Designing a nanobody against a Bacteroidales winged helix-turn-helix protein

The site on this winged helix-turn-helix domain-containing protein from Bacteroidales posed a problem of mixed chemistry. Threonines and exposed backbone offered hydrogen bonds, aromatic rings offered greasy surface, and acidic and basic side chains lay among them. A binder had to cover the nonpolar parts while giving buried polar groups a replacement for water. All structures were computed, as was every verdict on whether binding grew stronger, grew weaker or held steady.

The target sequence: MKALTIAENAGRIWRVLEETYTITSTQMMKRLELDDVAMFAAIGWLAREKKIFCCENRGECYISNKRPLDFFSFG

The starting nanobody: EVQLVESGGGVVQPGGSLRLSCVASRIDISLDNIAWYRQTPGNQRDWLATIINENFKNYADSVKGRFTVSRDNAKNTVYLQMNSLRPEDTALYYCRDNLRPYWGQGTLVTVSS

Co-folded model of the target and the binder:
């Protein structure tokens, strides 16, 4: 996968996060029609730039552009 | 097309409560990221709350402790329970499926004496 494609997908993910704040990786893949490889390569790009927060819960990855306290809101 | 319809808005006194409904037809929203927003004239839509999946929810600081989002999958419906309403909660309220990001007409909530 080319670095330019990873960066383009990272931008698409970021724009969704600006609207949604918190979403799961599965939901993001459905929204953007990305496969696992494309999705997590772009997540790695955003995480390297410290633009997102991720945590895993019961096999589901949660992605947020907010500080951790907000996305750990367990109902 | 947009398949989510907001309802349950109305006029209520300060301190009162309302429950808004977000009903889907022709699409199943039981696993979807559904969020509530509100808008006053001349301003952008403000995010309020999201039901991320079955068990996880997130709220804007301005509504934490007063608003609760919930889901009834048998009715294909997401609710926003609004308690301790204040005049500044007066707005047009929208729900949105963040997998299919279209805006509906909204439901008007007016909090006034």
């Amino acid at each position: 996968m080319k670095a330019l494609t990873i960066a383009e997908n990272a931008g698409r993910i970021w724009r969704v996060l600006e609207e949604t704040y918190t979403i799961t990786s599965t939901q993001m893949m459905k929204r953007l029609e990305l496969d696992d490889v494309a999705m997590f390569a772009a997540i790695g790009w955003l995480a390297r730039e410290k633009k997102i927060f991720c945590c895993e819960n019961r096999g589901e990855c949660y992605i947020s552009n907010k500080r951790p306290l907000d996305f750990f809101s367990f109902g | 097309e947009v398949q989510l319809v907001e309802s349950g808005g109305g006029v209520v006194q300060p301190g009162g409560s309302l429950r808004l409904s977000c009903v889907a037809s022709r699409i199943d929203i039981s696993l979807d990221n559904i969020a509530w927003y509100r808008q006053t004239p001349g301003n952008q839509r403000d995010w309020l709350a999201t039901i991320i999946n079955e068990n996880f929810k997130n709220y804007a600081d301005s509504v934490k402790g007063r608003f609760t989002v919930s889901r009834d999958n048998a009715k294909n419906t997401v609710y926003l329970q609004m308690n301790s309403l204040r005049p500044e909660d007066t707005a047009l309220y929208y729900c949105r499926d963040n997998l299919r990001p279209y805006w509906g007409q909204g439901t008007l909530v007016t909090v006034s004496s």

Residues are numbered sequentially along each chain, without an antibody numbering scheme. Every swap was in the nanobody, and each mutant was compared with the parent sequence, meaning the best design up to that point.

The first mutant changed isoleucine 52 to valine, lysine 57 to threonine and asparagine 58 to arginine. Predicted affinity fell sharply. In the parent's CDR2 loop, Ile52 had rested against target Thr22 and Tyr62, Asn58 had hydrogen-bonded to target Thr22, and Lys57 had no lasting partner. Arginine may have been a poor substitute for the short amide, but the mutant had no reliable binding arrangement to inspect, and the parent stayed.

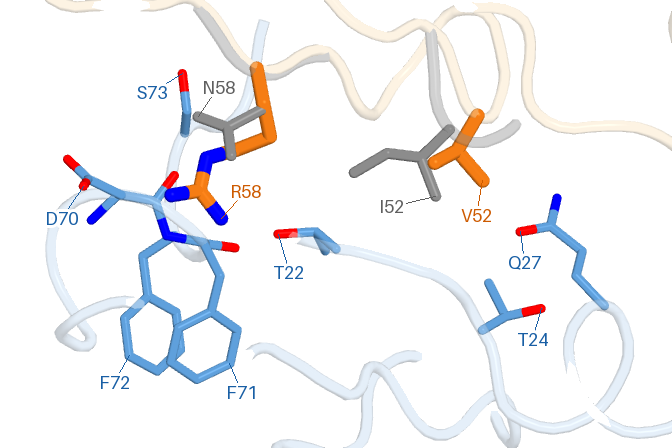
Isoleucine 52 to valine and asparagine 58 to arginine, overlaid on the parent's pose near target Thr22 and Gln27, with old side chains gray, new ones orange and target residues blue. Here and below, any dashes link polar atoms that lie close in one sampled model; the text follows the consensus of the predictions, so the two can differ.

Changing aspartate 32 to serine and asparagine 98 to leucine was predicted to weaken binding greatly, and neither swap was kept. Asp32 in CDR1 had only grazed target Gln27. Asn98 in CDR3 had lain against target Thr20, with its backbone bonded to target Arg31, so a greasy leucine may have been unsuited to those polar surroundings.

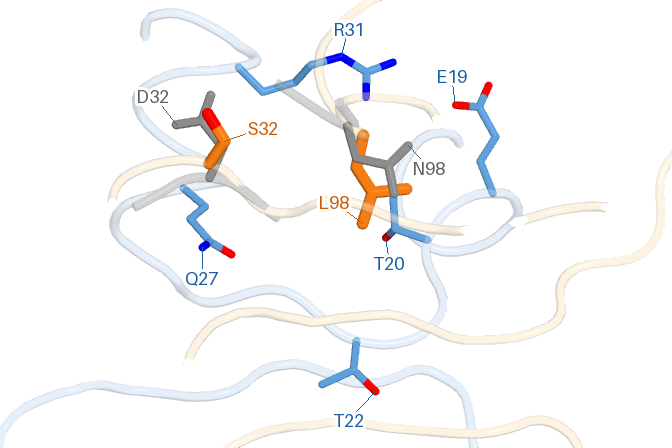
Asparagine 98 to leucine and aspartate 32 to serine, overlaid near target Thr20, Gln27 and Arg31.

With asparagine 58 to tyrosine and asparagine 98 to tryptophan, predicted affinity dropped steeply and the parent was retained. Both swaps put large rings where small amides had met the target, at its Thr22 and Thr20 respectively. Crowding was a plausible cause, although the modelled complex was too uncertain to show it.

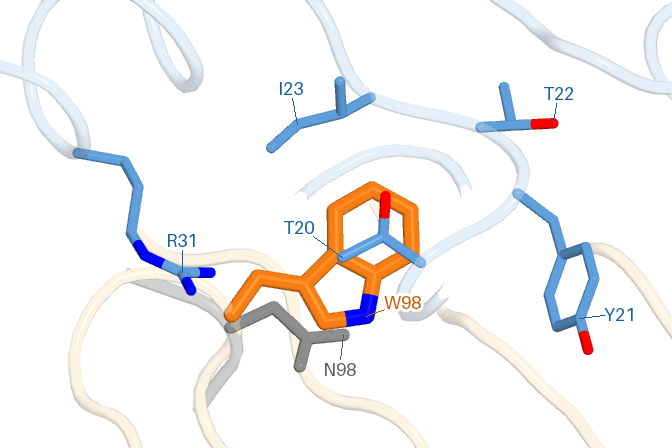
Asparagine 98 to tryptophan, overlaid near target Thr20, Ile23 and Arg31.

The next mutant paired leucine 31 to proline with phenylalanine 56 to serine. It was predicted to bind far more weakly and was dropped. The backbone of Leu31 in CDR1 had hydrogen-bonded to target Gln27, and proline both restricts a backbone and removes its NH. In CDR2, serine lacked the ring that Phe56 had laid against target Asn57 and Tyr62. Either change could have been responsible.

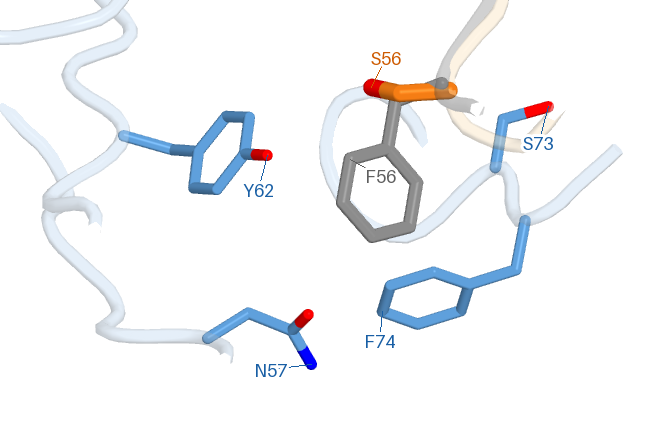
Phenylalanine 56 to serine, overlaid near target Asn57, Tyr62 and Phe74.

Asparagine 55 to arginine, asparagine 58 to alanine and proline 101 to glycine together left predicted affinity essentially unchanged. Asn55 in CDR2 had only brushed target Arg58. The new arginine lay against it, bringing like charges close, and made a backbone hydrogen bond with target Gly75. Binder Ala58 gave up the bond to target Thr22, and Gly101 in CDR3 lost proline's contact with target Arg31. Gains and losses may have cancelled, and the parent stayed.

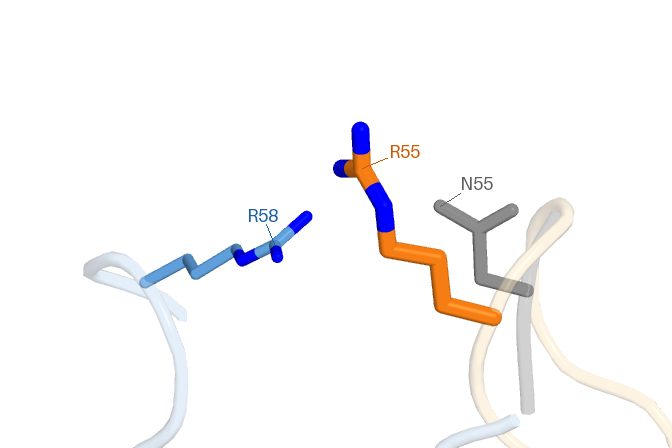
Asparagine 55 to arginine beside target Arg58.

A mutant with asparagine 55 to aspartate, phenylalanine 56 to isoleucine and proline 101 to glycine showed a large fall in predicted affinity and was discarded. Aspartate might have been expected to suit target Arg58, and Gly101 had just appeared in a neutral mutant. That cast suspicion on Ile56, which was still hydrophobic but lacked a flat face to offer target Tyr62.

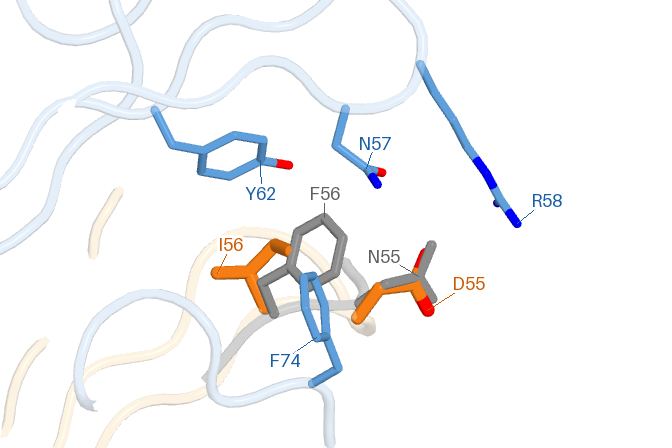
Phenylalanine 56 to isoleucine and asparagine 55 to aspartate, overlaid near target Arg58 and Tyr62.

Isoleucine 52 to leucine, combined with leucine 99 to glutamate, was predicted to weaken binding severely, so both were set aside. The first swap moved the branch point of a side chain that had fitted against target Thr22 and Tyr62. The second put a charge where Leu99 in CDR3 had leaned on target Gln27, and partly burying an unpaired carboxylate can be costly.

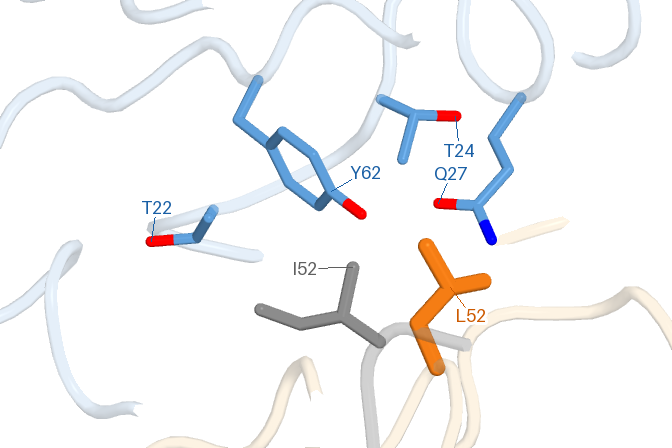
Isoleucine 52 to leucine, overlaid near target Thr22, Gln27 and Tyr62.

When threonine 50 to glutamine was combined with arginine 100 to tyrosine, predicted affinity rose, and this mutant became the parent sequence. Thr50 in CDR2 had scarcely reached target Thr20. The longer glutamine hydrogen-bonded to the backbone of target Thr20 and Thr22 and lay against the latter, while binder Asn98 gained a further bond to target Arg31. Neither residue at CDR3 position 100 made a steady contact. Glutamine's reach was therefore the likelier explanation, though it was not tested alone.

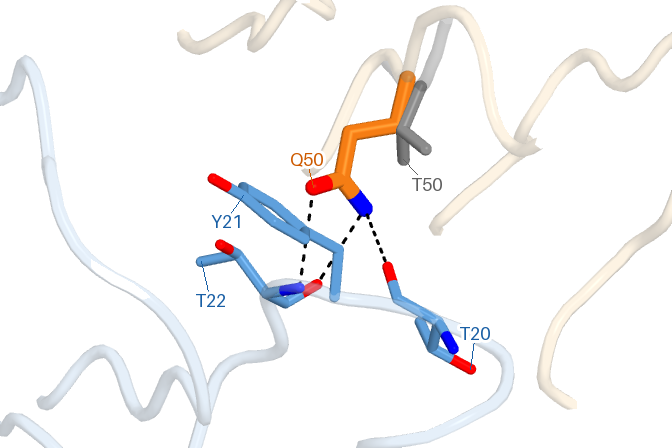
Threonine 50 to glutamine beside target Thr20, Tyr21 and Thr22.

On this parent, asparagine 55 to glycine with phenylalanine 56 to serine made predicted affinity plunge, and both were rejected. Binder Asn55 had made little contact, whereas Phe56 had pressed against target Asn57, Tyr62 and Phe74. Serine could not cover that surface, and the neighboring glycine may also have loosened the loop.

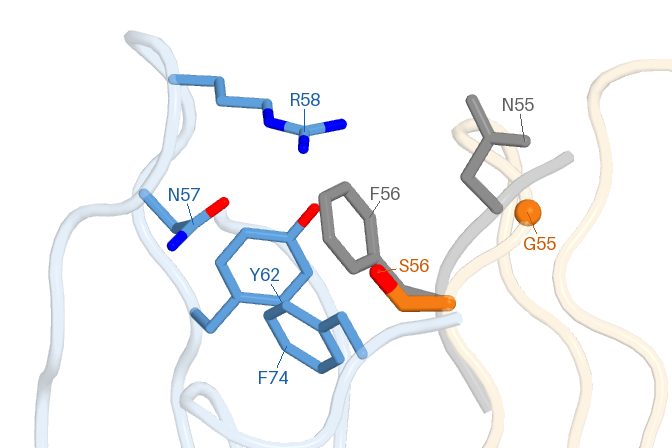
Phenylalanine 56 to serine and asparagine 55 to glycine, overlaid near target Arg58, Tyr62 and Phe74.

Another mutant carried asparagine 33 to glycine, glutamine 50 to glutamate and asparagine 53 to serine. Predicted binding was much weaker, and the parent stayed. Asn33 in CDR1 had bonded to target Gln27 and the Thr22 backbone, and Asn53 in CDR2 to target Tyr62. Glycine removed one amide and serine shortened the reach of the other. Glutamate kept the shape of Gln50 but could not donate hydrogen bonds to backbone carbonyls.

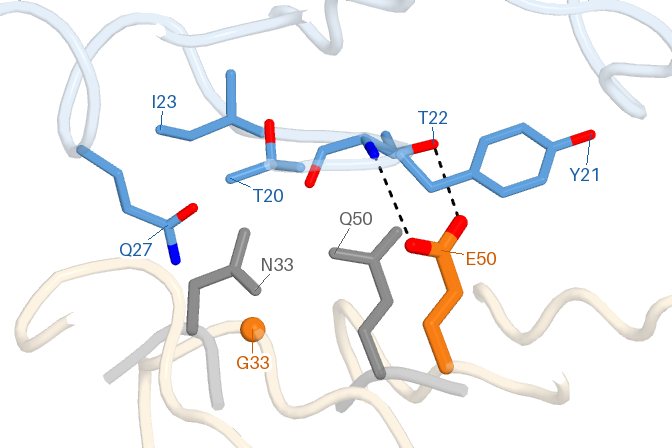
Glutamine 50 to glutamate and asparagine 33 to glycine near target Thr20, Thr22 and Gln27.

Predicted affinity fell a long way with asparagine 58 to phenylalanine and arginine 96 to glutamine, and neither was adopted. Arg96 in CDR3 had formed a salt bridge with target Glu19, which neutral glutamine could not reproduce. Phenylalanine meanwhile replaced the hydrogen bond to target Thr22 with a rigid ring.

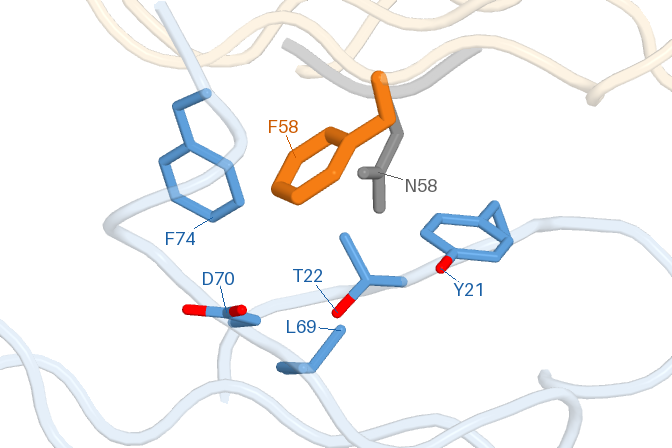
Asparagine 58 to phenylalanine near target Tyr21, Thr22 and Leu69.

Phenylalanine 56 to tyrosine and arginine 96 to isoleucine were together predicted to weaken binding drastically, leaving the parent in place. Tyrosine preserved the ring against target Tyr62 and Phe74 but added a hydroxyl needing a partner. Isoleucine removed the charge that had paired with target Glu19, the feature this mutant shared with the previous one.

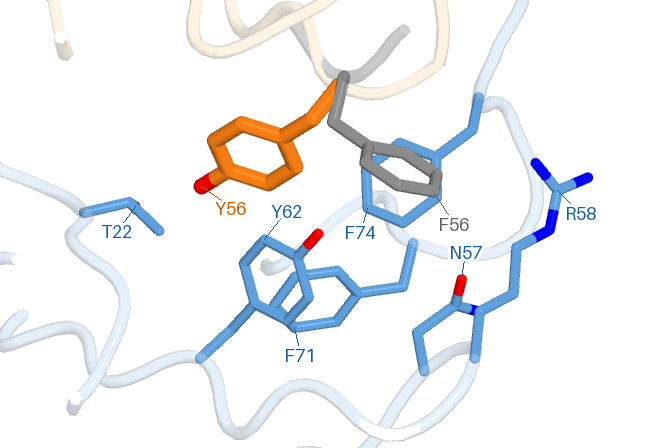
Phenylalanine 56 to tyrosine, overlaid near target Tyr62, Phe71 and Phe74.

The mutant with asparagine 53 to arginine and asparagine 58 to lysine lost much of its predicted affinity and was not kept. Short amides that had bonded to target Tyr62 and Thr22 became long cations. These may have overshot their partners or been repelled by the site's arginines.

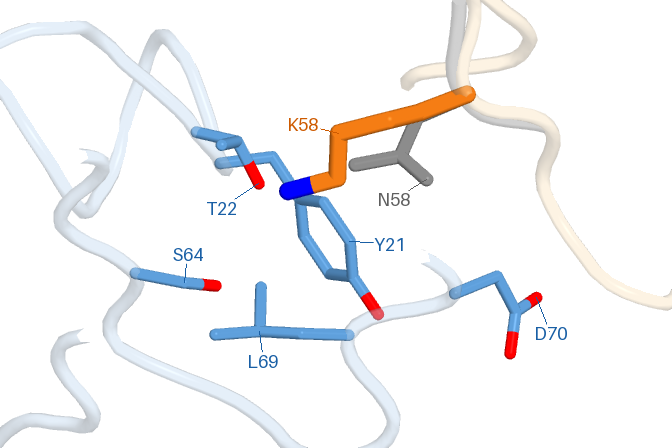
Asparagine 58 to lysine, overlaid near target Thr22, Leu69 and Asp70.

Aspartate 32 to isoleucine with asparagine 55 to valine brought a steep fall in predicted affinity, and the parent stayed. The original residues had only skimmed target Gln27 and Arg58, so the contacts did not explain the result. The branched replacements may have disturbed the shapes of the loops.

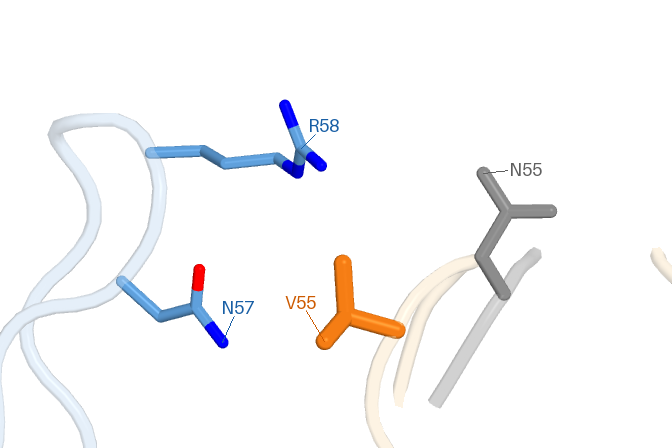
Asparagine 55 to valine near target Asn57 and Arg58.

Isoleucine 52 to valine, asparagine 98 to glycine and leucine 99 to isoleucine were jointly predicted to strengthen binding, and all three entered the parent sequence. Val52 preserved isoleucine's contacts, suggesting that valine alone had not undone the first mutant. Gly98 lost asparagine's side-chain contacts but kept the backbone bond to target Arg31, and Ile99 rested on target Gln27 and Lys30, where leucine had met Lys30 and Arg31. Binder Phe56 gained contact with target Thr22 and Phe71. Smaller side chains may have let the loops settle more closely.

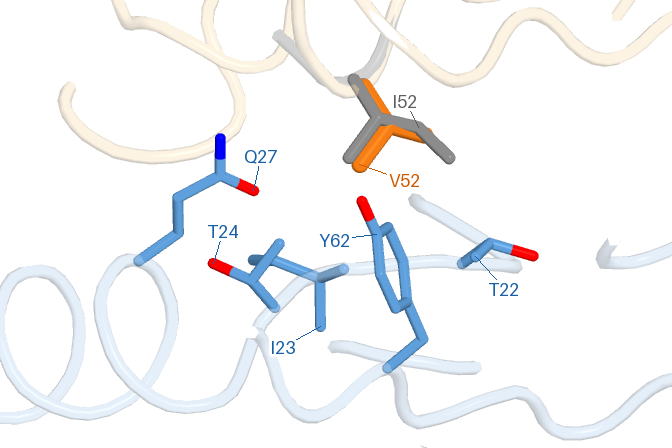
Isoleucine 52 to valine near target Thr22, Gln27 and Tyr62.

Leucine 31 to threonine plus asparagine 53 to tyrosine lowered predicted affinity greatly, and both were discarded. Binder Leu31 had reached target Gln27 through its backbone, which threonine could in principle still do. Asn53 had both touched and hydrogen-bonded to target Tyr62, and a bulky ring may not have fitted in its place.

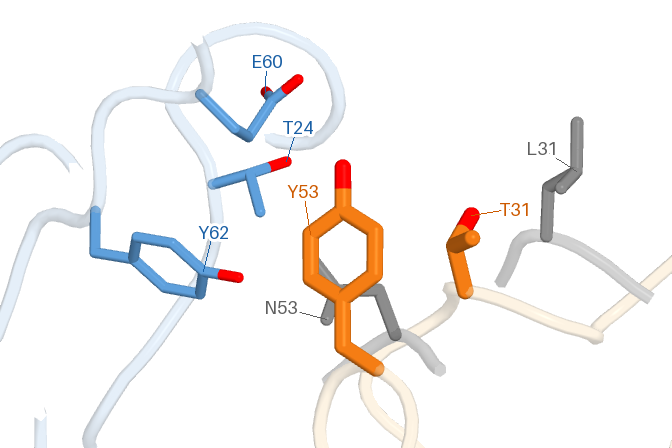
Asparagine 53 to tyrosine and leucine 31 to threonine near target Thr24, Glu60 and Tyr62.

With isoleucine 29 to tyrosine and asparagine 58 to methionine, predicted affinity rose, giving a new parent sequence. Position 29 in CDR1 had no steady contact before or after. Asn58 by now only grazed target Thr22, whereas methionine lay against both Thr22 and Arg67 of the target. A flexible, uncharged chain perhaps suited this space better than rings or cations, although Tyr29 may have helped indirectly and CDR3 gave up some contact with target Lys30 and Arg31.

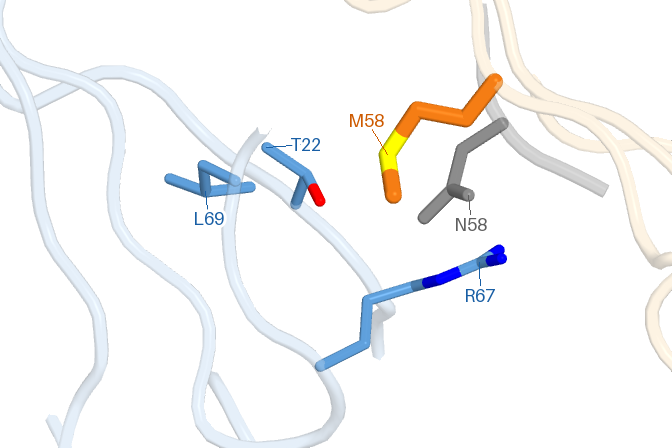
Asparagine 58 to methionine near target Thr22, Arg67 and Leu69.

Aspartate 32 to tyrosine with glycine 98 to arginine was predicted to weaken binding markedly, and the parent was retained. Asp32 had lightly touched target Gln27 and Lys30, while the backbone of Gly98 had bonded to target Thr20. Arginine probably crowded that close approach, and the loss of an acid near target Lys30 may have added to the cost.

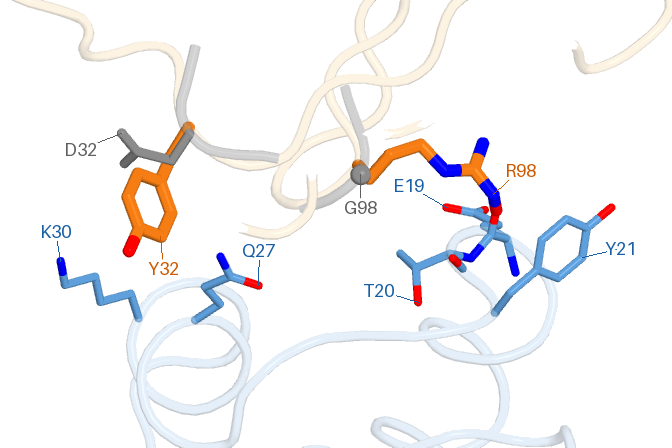
Glycine 98 to arginine and aspartate 32 to tyrosine near target Thr20, Gln27 and Lys30.

The best design overall therefore carried Tyr29, Gln50, Val52, Met58, Gly98, Ile99 and Tyr100. Its predicted affinity was far above that of the starting nanobody, with moderate confidence in the modelled interface.

Its sequence: EVQLVESGGGVVQPGGSLRLSCVASRIDYSLDNIAWYRQTPGNQRDWLAQIVNENFKMYADSVKGRFTVSRDNAKNTVYLQMNSLRPEDTALYYCRDGIYPYWGQGTLVTVSS

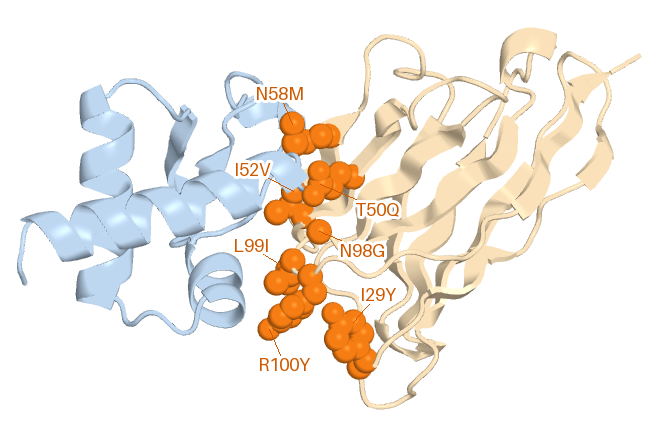
The final complex, with the target pale blue, the nanobody pale orange and side chains that differ from the start as orange spheres.

The predictions favored a binder that surrounded target Thr22 and Tyr62. Neutral amides supplied hydrogen bonds, from binder Asn33 and Gln50 to the target's Thr22 backbone and from Asn53 to its Tyr62. Nonpolar cover came from a compact valine at binder position 52, a flexible methionine at 58 and phenylalanine at 56, whose ring met target Thr22, Tyr62, Leu69, Ser73 and Phe74. Framework Trp47 lay against target Tyr21 and Arg67. In CDR3, the favored pattern was Arg96 paired with target Glu19, glycine at 98 beside target Thr20, and isoleucine at 99 against target Ile23, Gln27 and Arg31.

The predictions argued against rings or positive charges at binder position 58, bulk at 98, acids at 50 or 99, and replacing Asn53, Phe56, Arg96 or even the lightly engaged Asp32. Because swaps always came in groups, these preferences remained inferences about each position.